The target is a DUF3888 domain-containing protein from Paenibacillaceae.

Target sequence: MKKIIIADFLTVALSLLSPMQSNAETSYHTPHEDSEELRLQDMLMNFLNPYMNDAVRDYYQRLLLEPPLVYPYFVDVVDSKRINGFRGFILSITLDVTPVVGSHISVGEDRLTFEISAGPEVKLVNYTHLKTYELPPHWQDIVKKPVK

Starting binder: MNPNSRAARIKRFEKFQAKFYKKYEENGGEDIDDLSDFDEDELNEFPHYPEAFKEYQRYLKSKR

Predicted structure:
């Protein structure tokens, strides 16, 4: 047990380092300070978390035996837009997420775009898979074999 | 480095995770009930990790 736990930890740390390098090309304008913008982003991430989890489950269900989850500390805001005219209330947000399994082992990087409107209504309008991470040897059993 | 950047957040998570594994080993491989050794700011930043760790360790033990 202890030897397996230590091996999983070392493998998880190496996996997280790889996502950092991959995401360095995307410019995220994150304030240095605790600002109103940062707090509003974090509030929105809390509300969007169930939709992020639904989206990644739907994408990964044919690839993995265990559905991955998205935690708020593994989300980055890429962009947001107002869709419908001056002061219209249909808006979109694009997020980069790092879904994880087990004790936070990264499985990939994905870019999600949600359209948010009155209702409230939250609709996934784009899902782009950016990167697949190779799982550690102890975790290969959750990878579904390709049908093709 | 921006303390709110992705790189900085991942670095803090890695430190937190390492402390959590060390505490688990010190606790003899049993569930961690006492989180007083952790900084309150760390616990508040990664609020879902302790439960995820506990559930995963219990899963591993159930497979033995």
């Amino acid at each position: 047990m202890k030897k397996i736990i230590i091996a999983d930890f070392l493998t998880v740390a190496l996996s997280l380092l790889s996502p950092m390098q991959s995401n360095a090309e995307t410019s995220y304008h994150t304030p240095h300070e605790d600002s109103e913008e940062l707090r509003l982003q974090d509030m929105l991430m809390n509300f969007l978390n169930p939709y992020m989890n639904d989206a990644v489950r739907d994408y990964y269900q044919r690839l993995l035996l265990e559905p991955p989850l998205v935690y708020p500390y593994f989300v980055d805001v890429v962009d947001s837009k107002r869709i419908n005219g001056f002061r219209g209330f249909i808006l979109s947000i694009t997020l980069d997420v790092t879904p994880v399994v087990g004790s936070h082992i990264s499985v990939g990087e994905d870019r999600l775009t949600f359209e948010i409107s009155a209702g409230p209504e939250v609709k996934l309008v784009n899902y782009t898979h950016l990167k697949t991470y190779e799982l550690p040897p102890h975790w290969q059993d959750i990878v579904k074999k390709p049908v093709k | 480095m921006n303390p709110n950047s992705r790189a900085a957040r991942i670095k803090r998570f890695e430190k937190f995770q390492a402390k959590f594994y060390k505490k688990y080993e010190e606790n003899g491989g049993e569930d961690i009930d006492d989180l007083s050794d952790f900084d309150e700011d760390e616990l508040n930043e990664f609020p879902h990790y302790p439960e995820a760790f506990k559930e995963y360790q219990r899963y591993l033990k159930s497979k033995r």

Every structure and outcome here reflects how a prediction model sees the interface, rather than a laboratory measurement.

## Mutant 1

With Q17→R in helix 1 and Y49→F in helix 3, the binder scores above the starting design. R17 gives up glutamine's contact with target F9 but hydrogen-bonds to the backbone of target H104 as well as S103. F49, lacking a hydroxyl, rests against both residues without the former hydrogen bond to S103. The binder also shifts, and neither change can be credited alone. Both are carried forward.

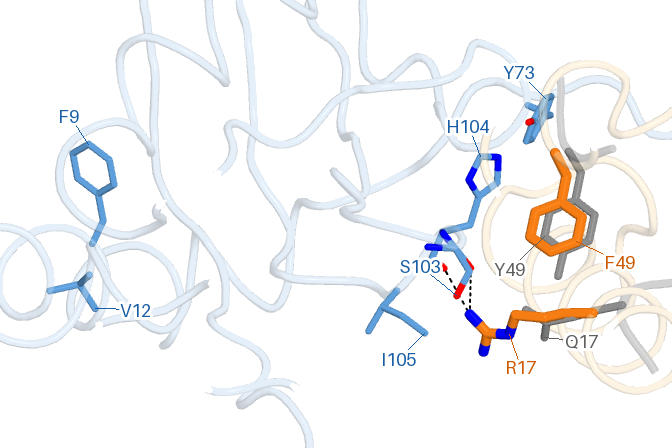
Q17→R and Y49→F near target S103 and H104, with old side chains gray, new ones orange and target residues blue. Here and below, any dashes link polar atoms that lie close in one sampled model; a bond that most other predictions lack is treated as absent in the text.

## Mutant 2

Adding F13→M in helix 1 and Y56→D in helix 3 lifts the score above mutant 1, and both are kept. M13 touches target F74 and H104 as phenylalanine did. D56 stays against target G102, S103 and W139 and adds hydrogen bonds to the backbone and side chain of S103. A compact acceptor may suit this polar loop, although M13 could also contribute.

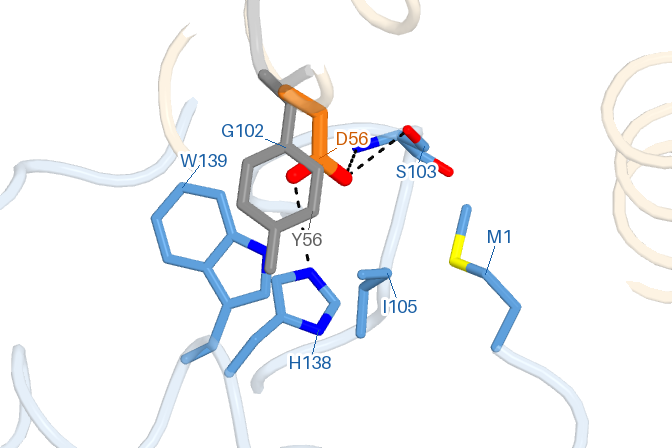
Y56→D near target G102, S103 and W139, with the old binder laid onto the new pose.

## Mutant 3

The pair N2→L, in the N-terminal loop, and R17→H scores far below the best design so far. Leucine cannot reproduce the hydrogen bond from N2 to the backbone of target T30, and the shorter H17 only grazes target S103. Losing backbone bonds at two sites probably explains the drop.

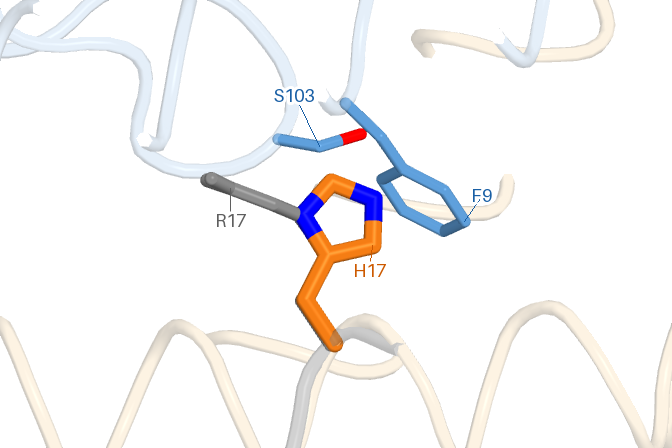
R17→H near target F9 and S103, with the old binder laid onto the new pose.

## Mutant 4

The reversion D56→Y, together with K63→R in the same helix, scores about level with the best design so far and is not adopted. Y56 exchanges hydrogen bonds to target S103 for bonds to H138 and W139, while R63 preserves the salt bridge to target D141. The gains and losses appear to balance.

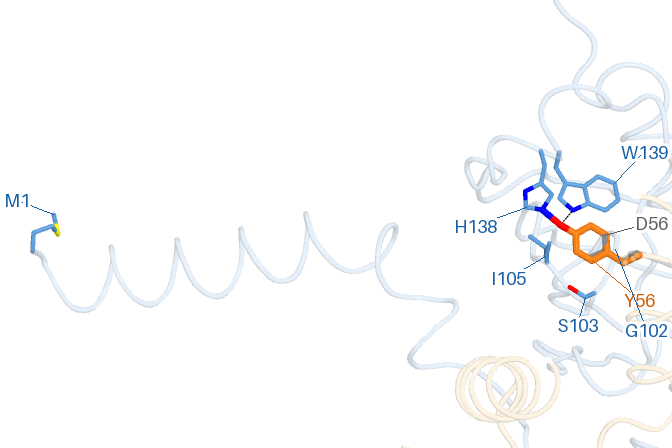
D56→Y among target S103, I105, H138 and W139.

## Mutant 5

Combining N4→W in the N-terminal loop with F53→Y and Y59→G in helix 3 puts the score far below the best design so far. W4 lies along target H32, E33 and D34 but loses asparagine's bonds to the backbone of P31 and H32. Binder position 53 remains peripheral. G59 gives up contact with target W139 and may destabilize its helix; the pose moves, and binder K63 loses its salt bridge.

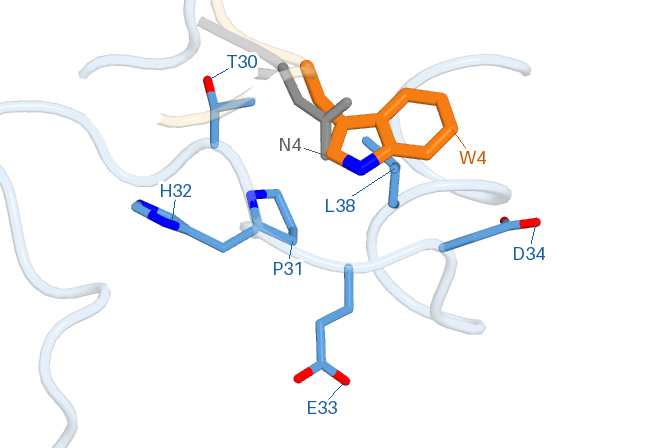
N4→W beside target P31, H32, E33, D34 and L38.

## Mutant 6

This mutant carries N2→D and the helix 3 changes H48→E and L60→K, and it scores below the best design so far. D2 bonds to target H32 instead of the T30 backbone, E48 keeps target Y71 but loses Y73, and K60 leaves target H138. The repositioned binder gains salt bridges through R9 and R58, which apparently do not make up the losses.

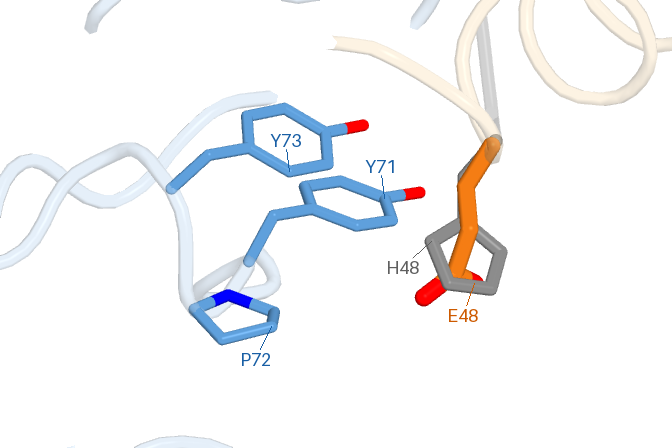
H48→E beside target Y71, P72 and Y73.

## Mutant 7

In helix 1, I10→V with R17→H scores below the best design so far. The smaller V10 retains target F74 but no longer reaches T98. H17 touches target S103, yet again lacks arginine's backbone hydrogen bonds, suggesting that this position needs a long donor.

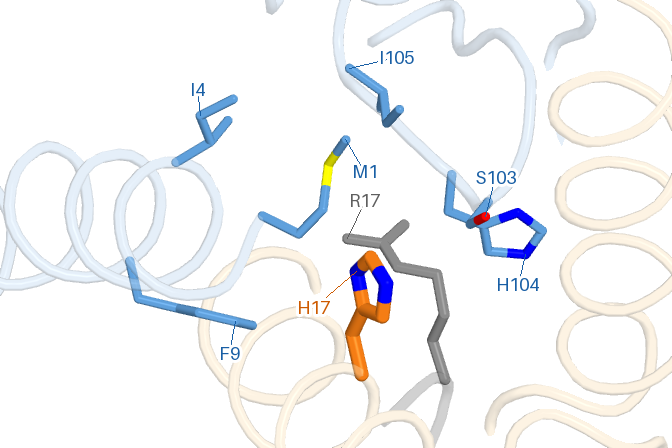
R17→H near target F9, S103 and H104.

## Mutant 8

Restoring two tyrosines, F49→Y and D56→Y, gives a score below the best design so far. Y49 sits against target S103 and H104 without a hydrogen bond to either, and Y56 bonds to target W139 instead of S103. Because Y56 is tolerated in mutant 4, suspicion falls on the added hydroxyl at 49, though that comparison also involves R63.

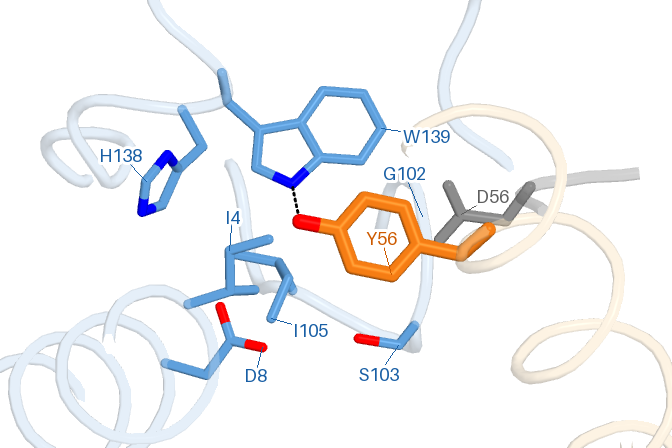
D56→Y near target G102, S103 and W139.

## Mutant 9

With A52→Q and D56→M in helix 3, the binder scores below the best design so far. Q52 makes firmer contact with target H104. M56 keeps aspartate's neighbours but not its hydrogen bonds to target S103, so filling this space may be insufficient without a polar group.

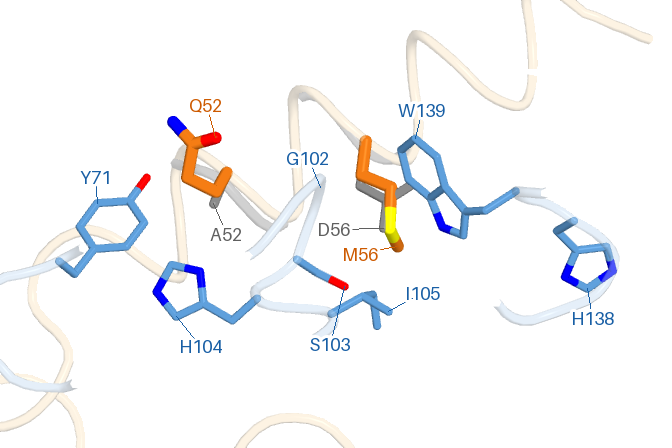
D56→M and A52→Q near target S103, H104 and W139.

## Mutant 10

The score falls far below the best design so far when E14→R, in helix 1, accompanies F49→H. Binder position 14 has no lasting target contact in either form. H49 keeps its neighbours and even adds a hydrogen bond to target H104, while binder R9 loses its bond to target Y73 and binder F46 leaves F74. Burying a more polar ring may be costly, but the contacts do not explain so large a drop.

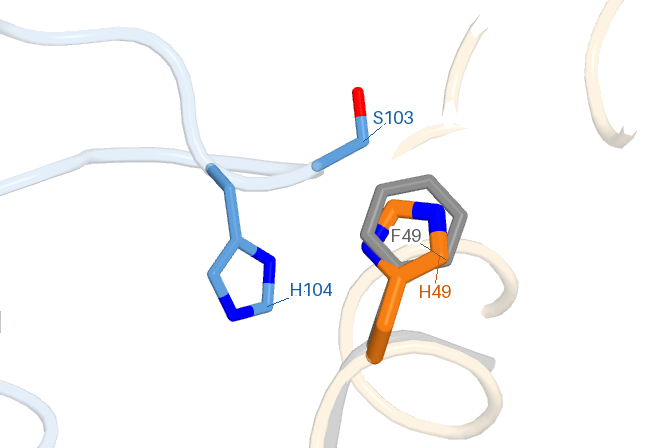
F49→H beside target S103 and H104, with the old binder laid onto the new pose.

## Mutant 11

Replacing two rings, through F46→M in the loop before helix 3 and H48→L, leaves the score below the best design so far. M46 loses target F74, and L48 loses target Y73. Flat side chains seem to cover this aromatic patch more fully than aliphatic ones.

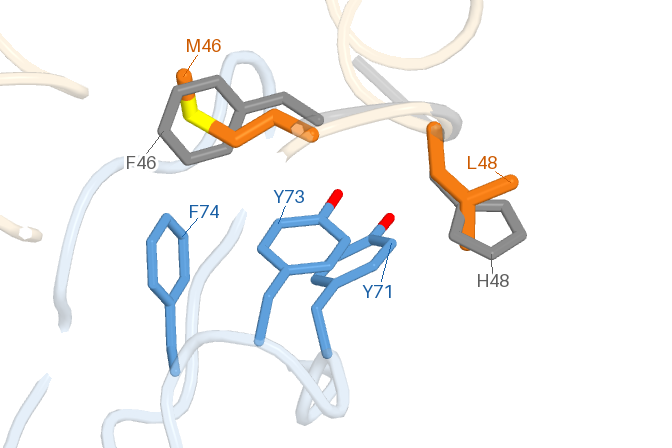
H48→L and F46→M against target Y71, Y73 and F74.

## Mutant 12

Near the end of helix 3, Y59→R, L60→A and S62→A together score above the best design so far, and all three are carried forward. R59 keeps tyrosine's contact with target W139 and adds salt bridges to E66 and D141. A60 still touches target H138, and binder position 62 stays off the interface. Charge pairing by R59 is the likeliest source of the gain, although it is not tested alone.

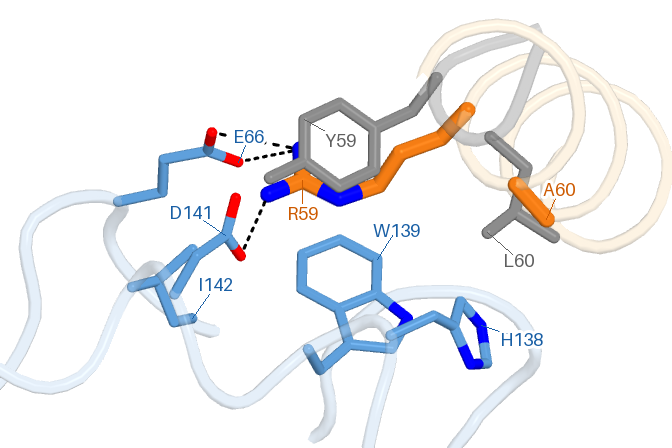
Y59→R and L60→A near target E66, H138, W139 and D141.

## Mutant 13

N2→H with F49→R scores far below the best design so far, now mutant 12. H2 trades the bond to the target's T30 backbone for one to H32. R49 bonds to target Y71 and G102 but abandons the packing against S103 and H104. As the binder shifts, its R6 loses target Y28, F74 and V75, so the cost may extend beyond the changed sites.

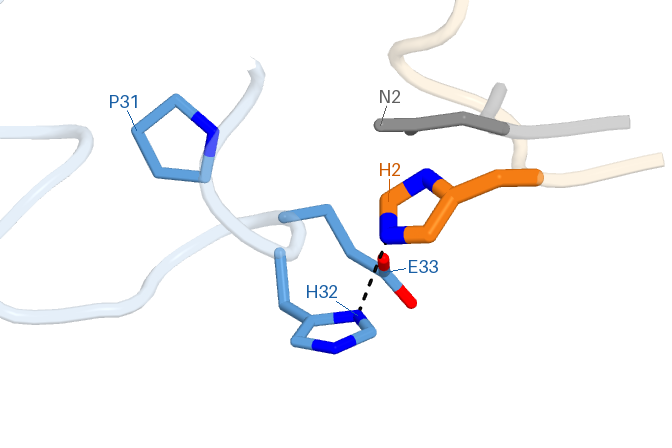
N2→H near target P31, H32 and E33, with the old binder laid onto the new pose.

## Mutant 14

Here R6→M in helix 1 joins F49→L and A60→K, and the result scores below the best design so far. M6 still lies against the target's strands but forfeits salt bridges to D76 and E109 and hydrogen bonds to Y28, D96 and T98. L49 and K60 keep their predecessors' contacts, making the missing guanidinium group the most plausible cause.

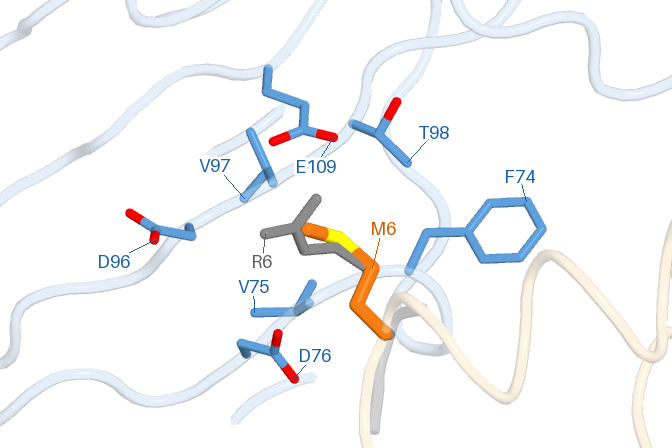
R6→M among target D76, D96, T98 and E109.

## Mutant 15

Around the start of helix 3, P47→A, F49→N and A52→Y send the score far below the best design so far. A47 no longer holds target Y73, and N49 parts from target S103 and H104. Y52 settles against target G102, apparently a poor substitute for the lost nonpolar contacts.

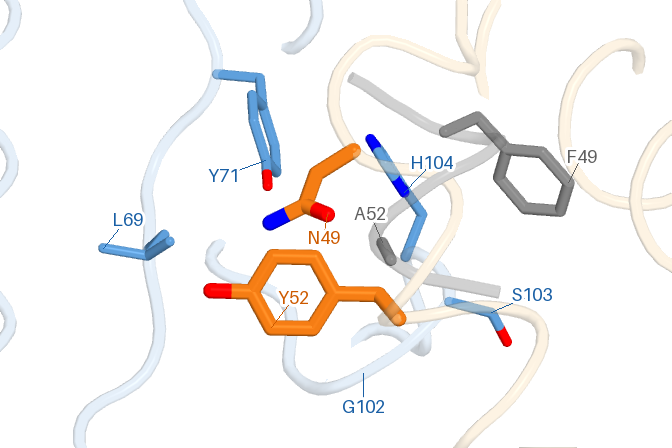
A52→Y and F49→N near target G102, S103 and H104.

## Mutant 16

A7→E in helix 1 and K54→R in helix 3 yield a score below the best design so far. Neither new residue contacts the target consistently. A7 was just touching target D76, so glutamate may be repelled there. Binder R6 also loses target Y28, F74 and V75, which suggests an indirect effect.

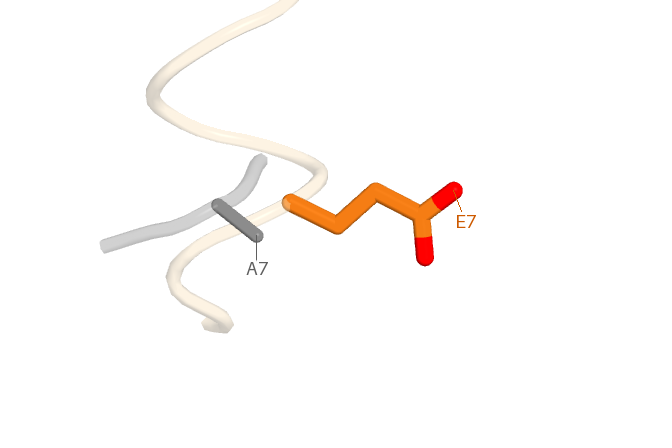
A7→E, with the old binder laid onto the new pose and no target residue close enough to draw.

## Mutant 17

The binder with N2→S and R59→H scores below the best design so far. S2 bonds to the backbone of target P31 rather than T30. H59 hydrogen-bonds to target H138 and D141, but the salt bridges of binder R59 and K63 disappear. A mostly neutral histidine probably suits this acidic patch less well than arginine.

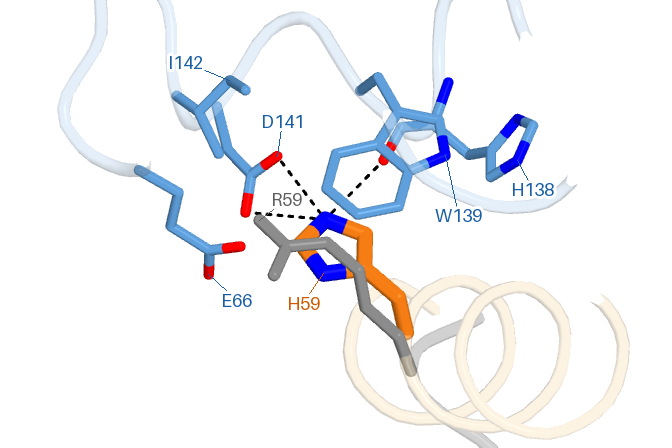
R59→H near target E66, H138, W139 and D141.

## Mutant 18

Two N-terminal changes, N2→Y and P3→S, combine with R17→I to score far below the best design so far. Y2 loses target T30 and H32, while S3, like proline, only brushes H32. I17 meets target F9, but its side chain cannot hydrogen-bond to S103 or H104. The pose shifts, and as in mutant 3, the loss of backbone bonds at both sites is a likely cause.

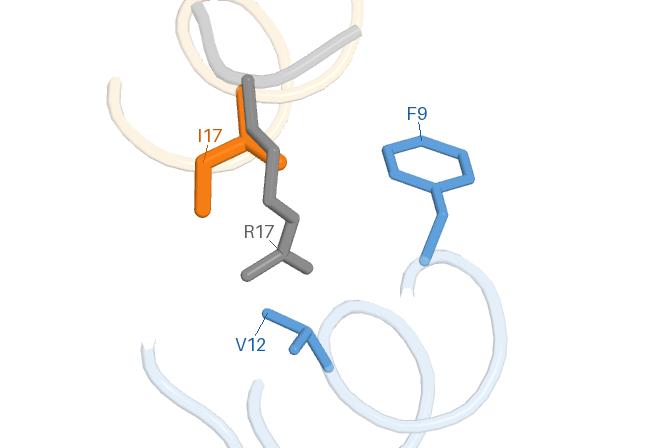
R17→I near target F9 and V12, with the old binder laid onto the new pose.

## Mutant 19

With R6→Y, R17→E and P47→W, the score lands far below the best design so far. The binder cannot be placed reliably, so its new contacts are unknown. Removing two arginines that supplied much of the polar interface is a plausible reason, though tryptophan may also fit poorly where proline met target Y73.

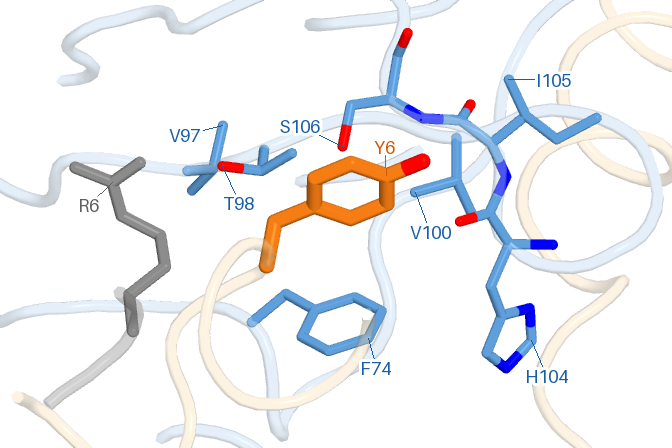
R6→Y near target F74, V97 and T98, with the mutant laid onto the earlier design's pose.

## What the predictions favor

Mutant 12 is the best design overall, scoring far above the start with a confidently predicted interface. It carries F13→M, Q17→R, Y49→F, Y56→D, Y59→R, L60→A and S62→A.

Final binder: MNPNSRAARIKRMEKFRAKFYKKYEENGGEDIDDLSDFDEDELNEFPHFPEAFKEDQRRAKAKR

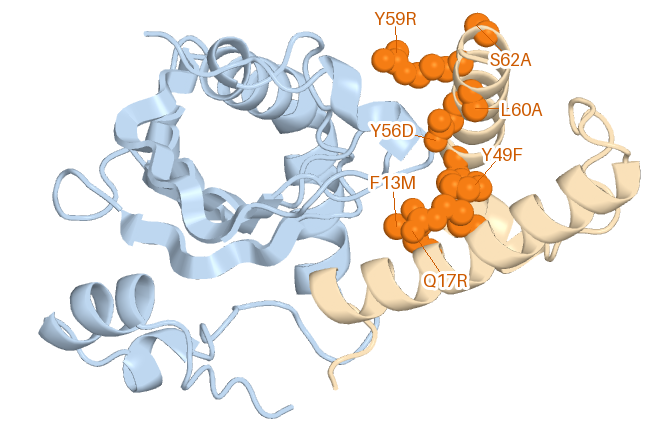
The final complex, with the target pale blue, the binder pale orange and side chains that differ from the start as orange spheres.

Because every mutant combines changes, preferences at single positions remain inferences. The predictions favor three binder arginines: R6 at target D76 and E109, R17 at the backbone of target S103 and H104, and R59 at target E66 and D141, supported by binder K63. They also favor asparagines at binder positions 2 and 4, which bond to the target's backbone from T30 to H32.

Between these polar sites, binder I10, M13, F46, P47 and H48 cover the target's Y71, Y73 and F74, and phenylalanine is preferred at 49, against target S103 and H104. Binder position 56 appears to need a hydrogen-bonding side chain, with aspartate retained and tyrosine tolerated in one setting.

The predictions disfavor shortening or neutralizing the arginines, placing bulky residues at 2 or 4, making position 49 polar, removing the rings at 46 to 48, and possibly putting an acid near target D76. New contacts gained at the expense of these interactions generally do not improve predicted binding.